Side-chain replacements in a nanobody directed at a Eubacteriales recombinase

The target is a recombinase family protein from Eubacteriales, possibly a single domain of it: MKTKAYAYIGIKNGSSDSIEHQKKAIKEYCDKRQITDIEYFNVTRNKSVRDSDAYKIMLEKMSEDKGSERIFVALDLSNVTRNLEEWIKIEEDLKRLGVKCHMTANGPIALSPEGFHMLQCNS

The starting binder is a nanobody of 119 residues: QVQLVESGGGLVQAGGTLKLSCAASGSIRNIPFLAWYRQAPGKQRELVASIASDGITNYADSVKGRFTISKDNAENTLYLRMNSLKPEDTAVYYCKALQVRRNPLVYYWGQGTQVTVSS

Here is the predicted structure of the unmutated complex.
Amino acid sequence: MKTKAYAYIGIKNGSSDSIEHQKKAIKEYCDKRQITDIEYFNVTRNKSVRDSDAYKIMLEKMSEDKGSERIFVALDLSNVTRNLEEWIKIEEDLKRLGVKCHMTANGPIALSPEGFHMLQCNS
Amino acid sequence: QVQLVESGGGLVQAGGTLKLSCAASGSIRNIPFLAWYRQAPGKQRELVASIASDGITNYADSVKGRFTISKDNAENTLYLRMNSLKPEDTAVYYCKALQVRRNPLVYYWGQGTQVTVSS
């Protein structure tokens, strides 16, 4: 079984000094899971993430690669977006494509429909 | 494992002000997202406002300029101040936390507080 990692590298204007640190953390994370097929996407956060060319290209490649297990990998949620509404839409994109979500700080992330959580709140 | 309890709902006249509170059972300082949602009868639950751990806020268009989300990390409480209330704001209001734990991320919801705006 082959897994391909689609690595999200968050870039913010004027303070993008963490690119190599993000790549290193993602590489180490994937190596521990024996995932060697990694493609990195540098997504600029100065505008809507979902309007970023890099993000759109990443989704396009995920959709073309349906024959393999695919994961979306980022450092953490704050590296993806500071906008909850954007995160929810990104989550929906990943669920629609059947792509698993991983954060190097946390490991695998369970994605779920917004309405589903209403019935199971307050664990 | 985080418990969220909403309070501050009630009946208010149109044009009025109300402040909702959401008390958390644990620290909210590093929770990536805290949010208020609302659900009117017969409608889907909708995002009203959110606040990220670093204080960046976002609002639904229907409430911009009228509602203010804030948090108090020392008191572990999320707030929603609602000004210029309209009958259309009538709903059950819920707070939500997207908390990061060791594998996996966990979503928490409160039980809700009713807000009714009379014309």

Residues are numbered sequentially along each chain, without an antibody numbering scheme. All structures and binding effects described here are computed predictions, and none has been measured.

The site combines helical and loop surfaces. From CDR1, the binder's P32 rests on target L77, and its F33 lies against target R82, N83 and L84. CDR2 gathers around the same stretch, with a salt bridge from binder D54 to target R82. CDR3 reaches target N106, I109 and A110, while its Y107 hydrogen-bonds to target E91 and leans on target H117. Each round makes its replacements in the best design so far, initially this starting binder.

Round 1. Carrying N to D at position 58, the binder is predicted to bind worse than the starting design. This CDR2 asparagine sits against target N83. Aspartate keeps its shape but trades a hydrogen-bond donor for a negative charge. The variant has no reliable placement on the target, so contacts cannot explain the drop.

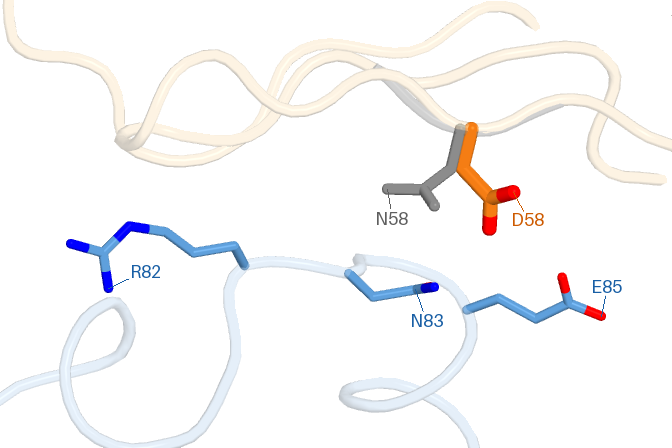
N to D at position 58, overlaid on the earlier pose near target R82, N83 and E85, with the old side chain gray, the new one orange and target residues blue. These views use one predicted model apiece and draw its polar contacts as dashes; the text follows the consensus of the predictions, so the two can differ.

Round 2. F to R at position 33 with I to P at position 56 gives weaker predicted binding than the best design so far. The CDR1 ring covers target R82, N83 and L84, and the CDR2 isoleucine also touches R82. No dependable pose emerges. The new arginine may be repelled by R82, or proline may strain CDR2.

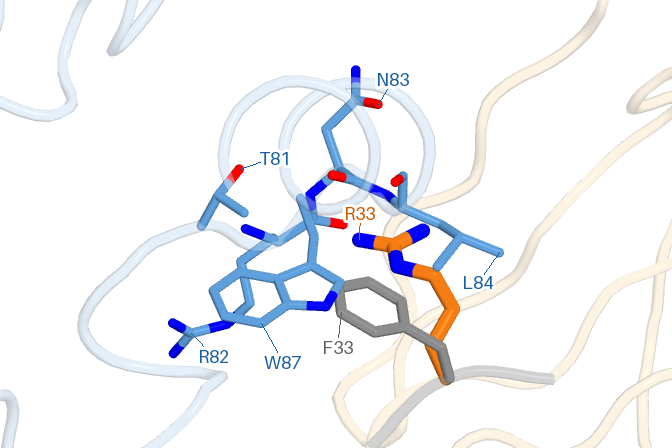
F to R at position 33, overlaid on the earlier pose near target R82, N83 and L84.

Round 3. The computed effect of I to D at position 56 with N to P at position 103 is a reduction in binding. The first puts an acid where isoleucine meets target R82. The second stiffens CDR3 where asparagine grazes target P108. The variant's pose is uncertain, and the two effects cannot be separated.

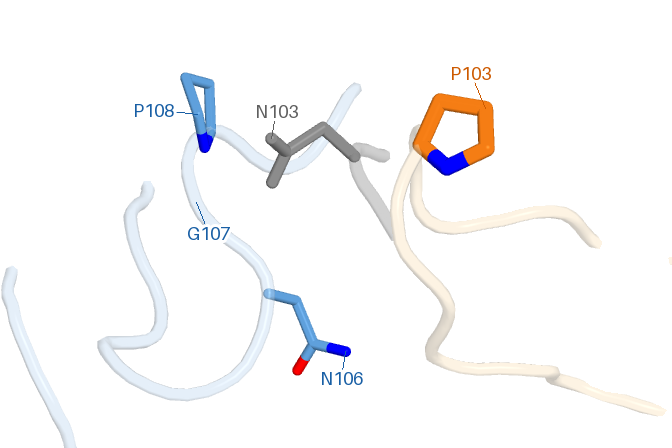
N to P at position 103, overlaid on the earlier pose near target N106, G107 and P108.

Round 4. With D to Y at position 54 and L to V at position 105, modelled association is disfavored relative to the best design so far. Tyrosine cannot make the aspartate's salt bridge to target R82, and valine has less reach than the CDR3 leucine resting on target I109. Either could matter, but there is no trustworthy pose to inspect.

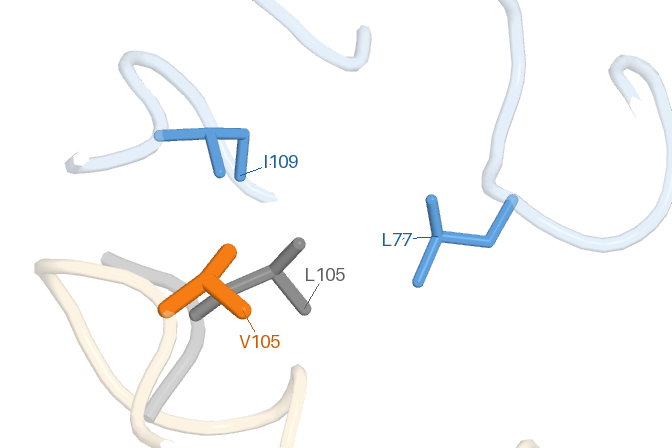
L to V at position 105, overlaid on the earlier pose near target L77 and I109.

Round 5. Carrying N to D at position 58 and N to G at position 103, the binder is expected to bind worse. This pairs the acid beside target N83 with a more flexible backbone near target P108. The pose is unresolved, and since the aspartate alone is unfavorable in round 1, little can be concluded about the glycine.

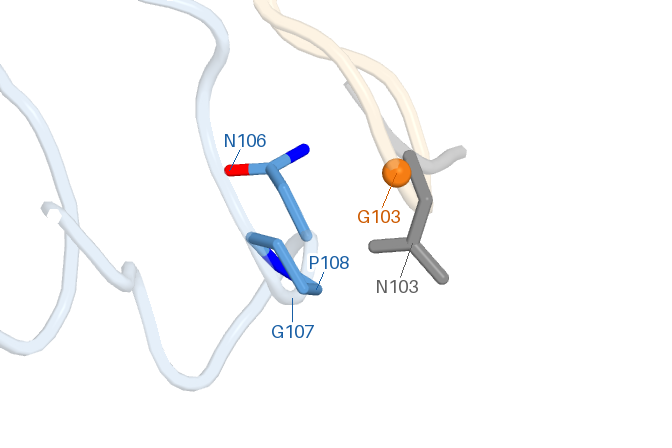
N to G at position 103, overlaid on the earlier pose near target N106, G107 and P108.

Round 6. F to Q at position 33 comes out weaker in the prediction than the best design so far. A flexible, polar amide takes the place of the ring spanning target R82, N83 and L84, and the binder no longer settles convincingly. As a lone replacement, it suggests that this patch needs a broad nonpolar face.

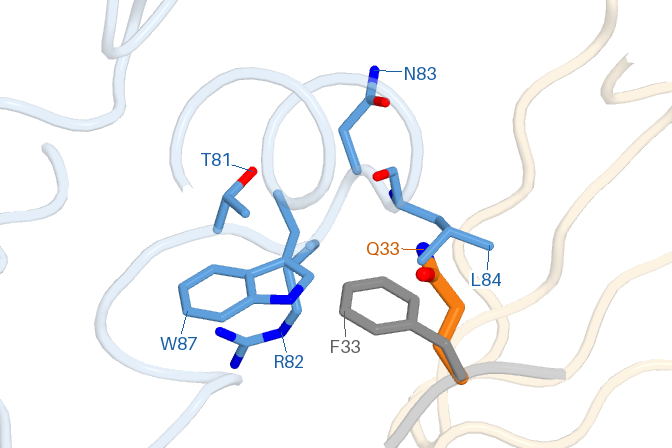
F to Q at position 33, overlaid on the earlier pose near target R82, L84 and W87.

Round 7. The predicted effect of N to D at position 58 with N to P at position 103 is reduced binding. The original asparagines touch target N83 and, faintly, P108, while the variant's contacts cannot be assigned. Proline has now appeared in two unfavorable pairs, but never alone.

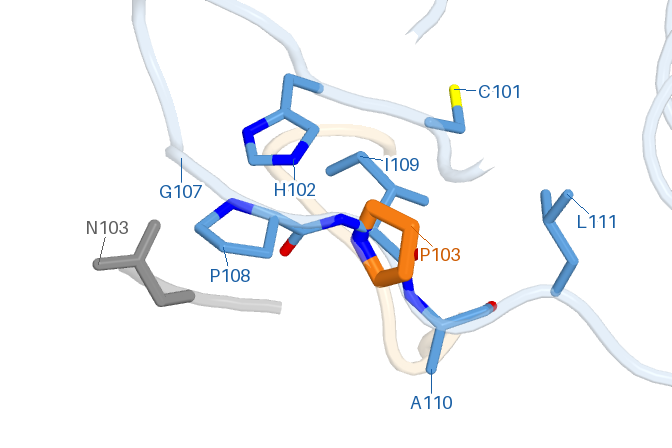
N to P at position 103, overlaid on the earlier pose near target P108, I109 and A110.

Round 8. For the binder carrying F to W at position 33 and N to S at position 58, computed association is less favorable than for the best design so far. Tryptophan enlarges the ring over target R82, N83 and L84, while serine shortens the side chain against N83. No secure pose results. Crowding or lost reach could be responsible.

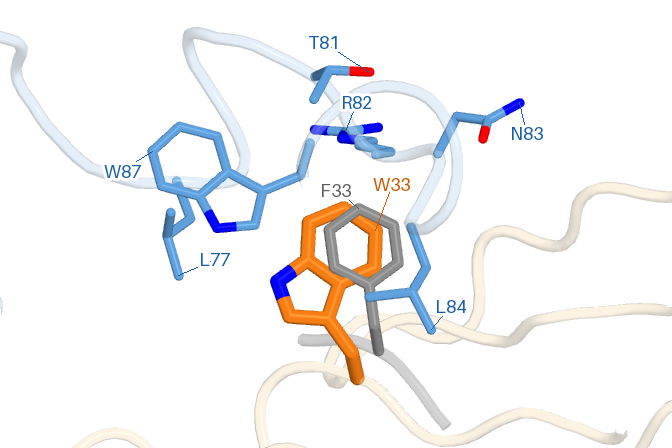
F to W at position 33, with target L77, R82, L84 and W87.

Round 9. Carrying L to Q at position 98, the binder is predicted to bind worse. This CDR3 leucine only brushes target L77 and W87, yet the variant cannot be placed with confidence. Those neighbors are hydrophobic, so an amide here may give up water without finding a hydrogen-bond partner.

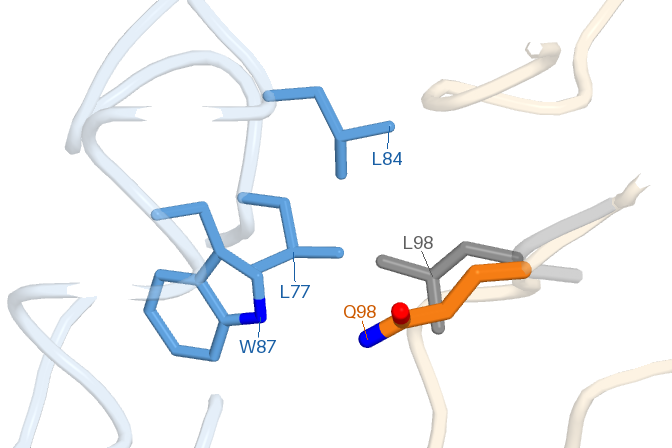
L to Q at position 98, overlaid on the earlier pose near target L77, L84 and W87.

Round 10. F to L at position 33 with D to I at position 54 yields weaker modelled binding than the best design so far. Leucine stays nonpolar but lacks the flat ring that covers target R82 to L84, and isoleucine removes the charge paired with R82. With the pose in doubt, neither can be singled out.

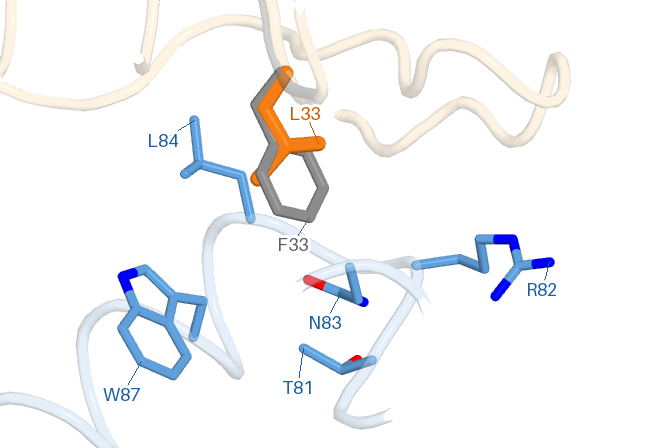
F to L at position 33, overlaid on the earlier pose near target R82, N83 and L84.

Round 11. The expected effect of F to Q at position 33 with A to D at position 52 is a reduction in binding. Both original side chains touch target R82. An acid in place of the CDR2 alanine could in principle pair with that arginine, but it does not make up for the missing ring, and no reliable pose appears.

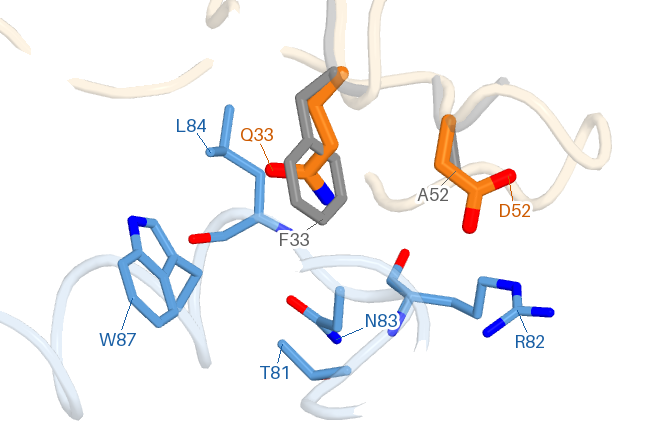
F to Q at position 33 and A to D at position 52, overlaid on the earlier pose near target R82, N83 and L84.

Round 12. With P to Q at position 32 and Y to I at position 107, predicted association is disfavored. Glutamine replaces the compact proline on target L77. Isoleucine has neither the hydroxyl that bonds to target E91 nor the ring that meets target H117. These are plausible costs, though the variant's placement is too uncertain to confirm them.

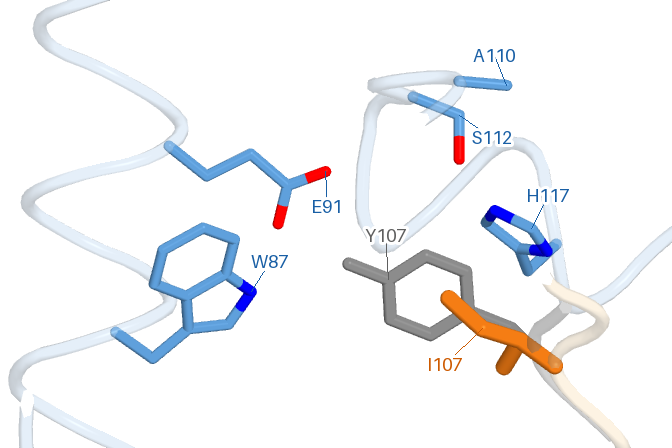
Y to I at position 107, overlaid on the earlier pose near target W87, E91 and H117.

Round 13. Carrying D to W at position 54, the binder is computed to bind worse. Tryptophan cannot form the salt bridge to target R82, and the pose is poorly defined. In line with rounds 4 and 10, a small acid seems to suit this spot better than a bulky, uncharged side chain. The starting design remains the best so far.

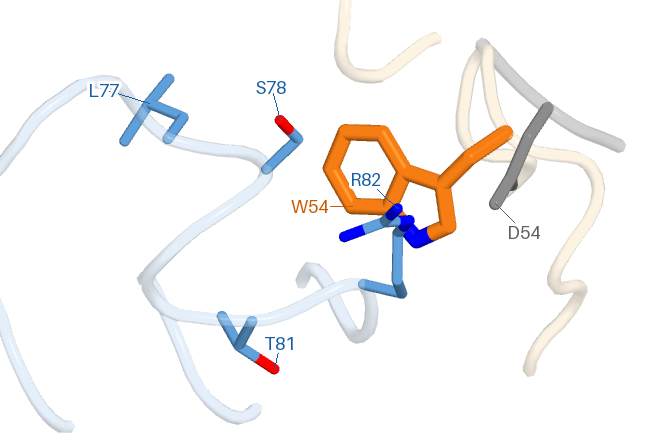
D to W at position 54, overlaid on the earlier pose near target S78, T81 and R82.

Round 14. N to G at position 103 with P to E at position 104 gives far stronger predicted binding than the best design so far. Where asparagine grazed target P108, glycine makes a backbone-to-backbone hydrogen bond with target A110. The glutamate scarcely touches A110, on which the proline rested. Elsewhere, binder Y37 gains a hydrogen bond to target E85, binder L98 settles on target W87, and binder L105 reaches target E91. A more pliable CDR3 probably seats the binder better, although neither replacement can take sole credit. Both are carried forward.

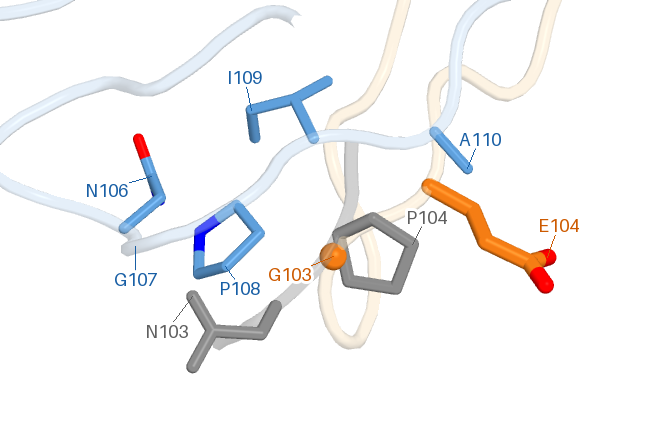
N to G at position 103 and P to E at position 104, with target P108, I109 and A110.

Round 15. The modelled effect of N to D at position 58, judged against this new best design, is an improvement in binding. The asparagine touches target N83 and hydrogen-bonds to the backbone of target R82. The aspartate lies against both and hydrogen-bonds to N83. Binder F33 shifts from R82 toward target L77 and S78, and binder L47 reaches N83, while binder A52 leaves R82 and binder D54 loses its salt bridge to it. The contrast with round 1 suggests that this acid helps only once the altered CDR3 has seated the binder. It is kept.

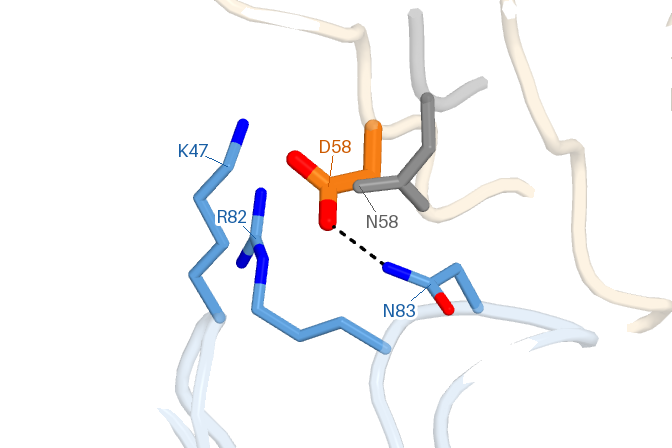
N to D at position 58, with target K47, R82 and N83.

Round 16. For the binder carrying P to A at position 32 and I to D at position 56, predicted association is favored over the best design so far. Alanine preserves the contact with target L77. The isoleucine had only skimmed target R45 and R82, whereas the aspartate forms salt bridges with both and with target K12. Binder F33 gains target T81, R82 and W87 but leaves S78, binder L47 leaves target N83, and binder D61 loses a salt bridge to target K47. Charge pairing is the likeliest source of the gain, but it is not isolated, and the same aspartate belongs to an unfavorable pair in round 3. Both replacements are kept.

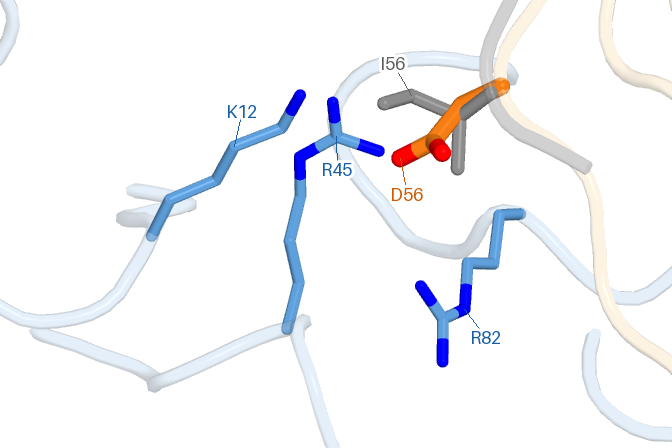
I to D at position 56, with target K12, R45 and R82.

The best design overall comes from round 16 and carries A32, D56, D58, G103 and E104. It has a confidently modelled interface and is predicted to bind far better than the start.

Final sequence: QVQLVESGGGLVQAGGTLKLSCAASGSIRNIAFLAWYRQAPGKQRELVASIASDGDTDYADSVKGRFTISKDNAENTLYLRMNSLKPEDTAVYYCKALQVRRGELVYYWGQGTQVTVSS

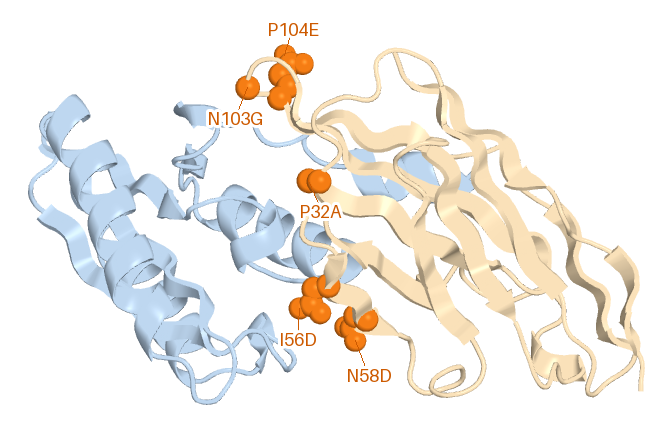
The final complex, with the target pale blue, the binder pale orange and the side chains that differ from the start as orange spheres.

The predictions favor a nonpolar center, with binder F33 and L98 against target L77, L84 and W87. Alongside, binder L105 covers target I109 and L111, and binder Y107 hydrogen-bonds to target W87 and E91. At the CDR3 tip they favor G103 together with E104, with the glycine backbone bonded to target A110. With that loop in place, they favor short acids at binder positions 54, 56 and 58, facing the basic patch of target K12, R45 and R82. They disfavor glutamine at 33 or 98, tryptophan at 54, and aspartate at 58 in the starting background. The other replacements tried at 33 and 54, and those at 105 and 107, also look best avoided, though they appear only in pairs.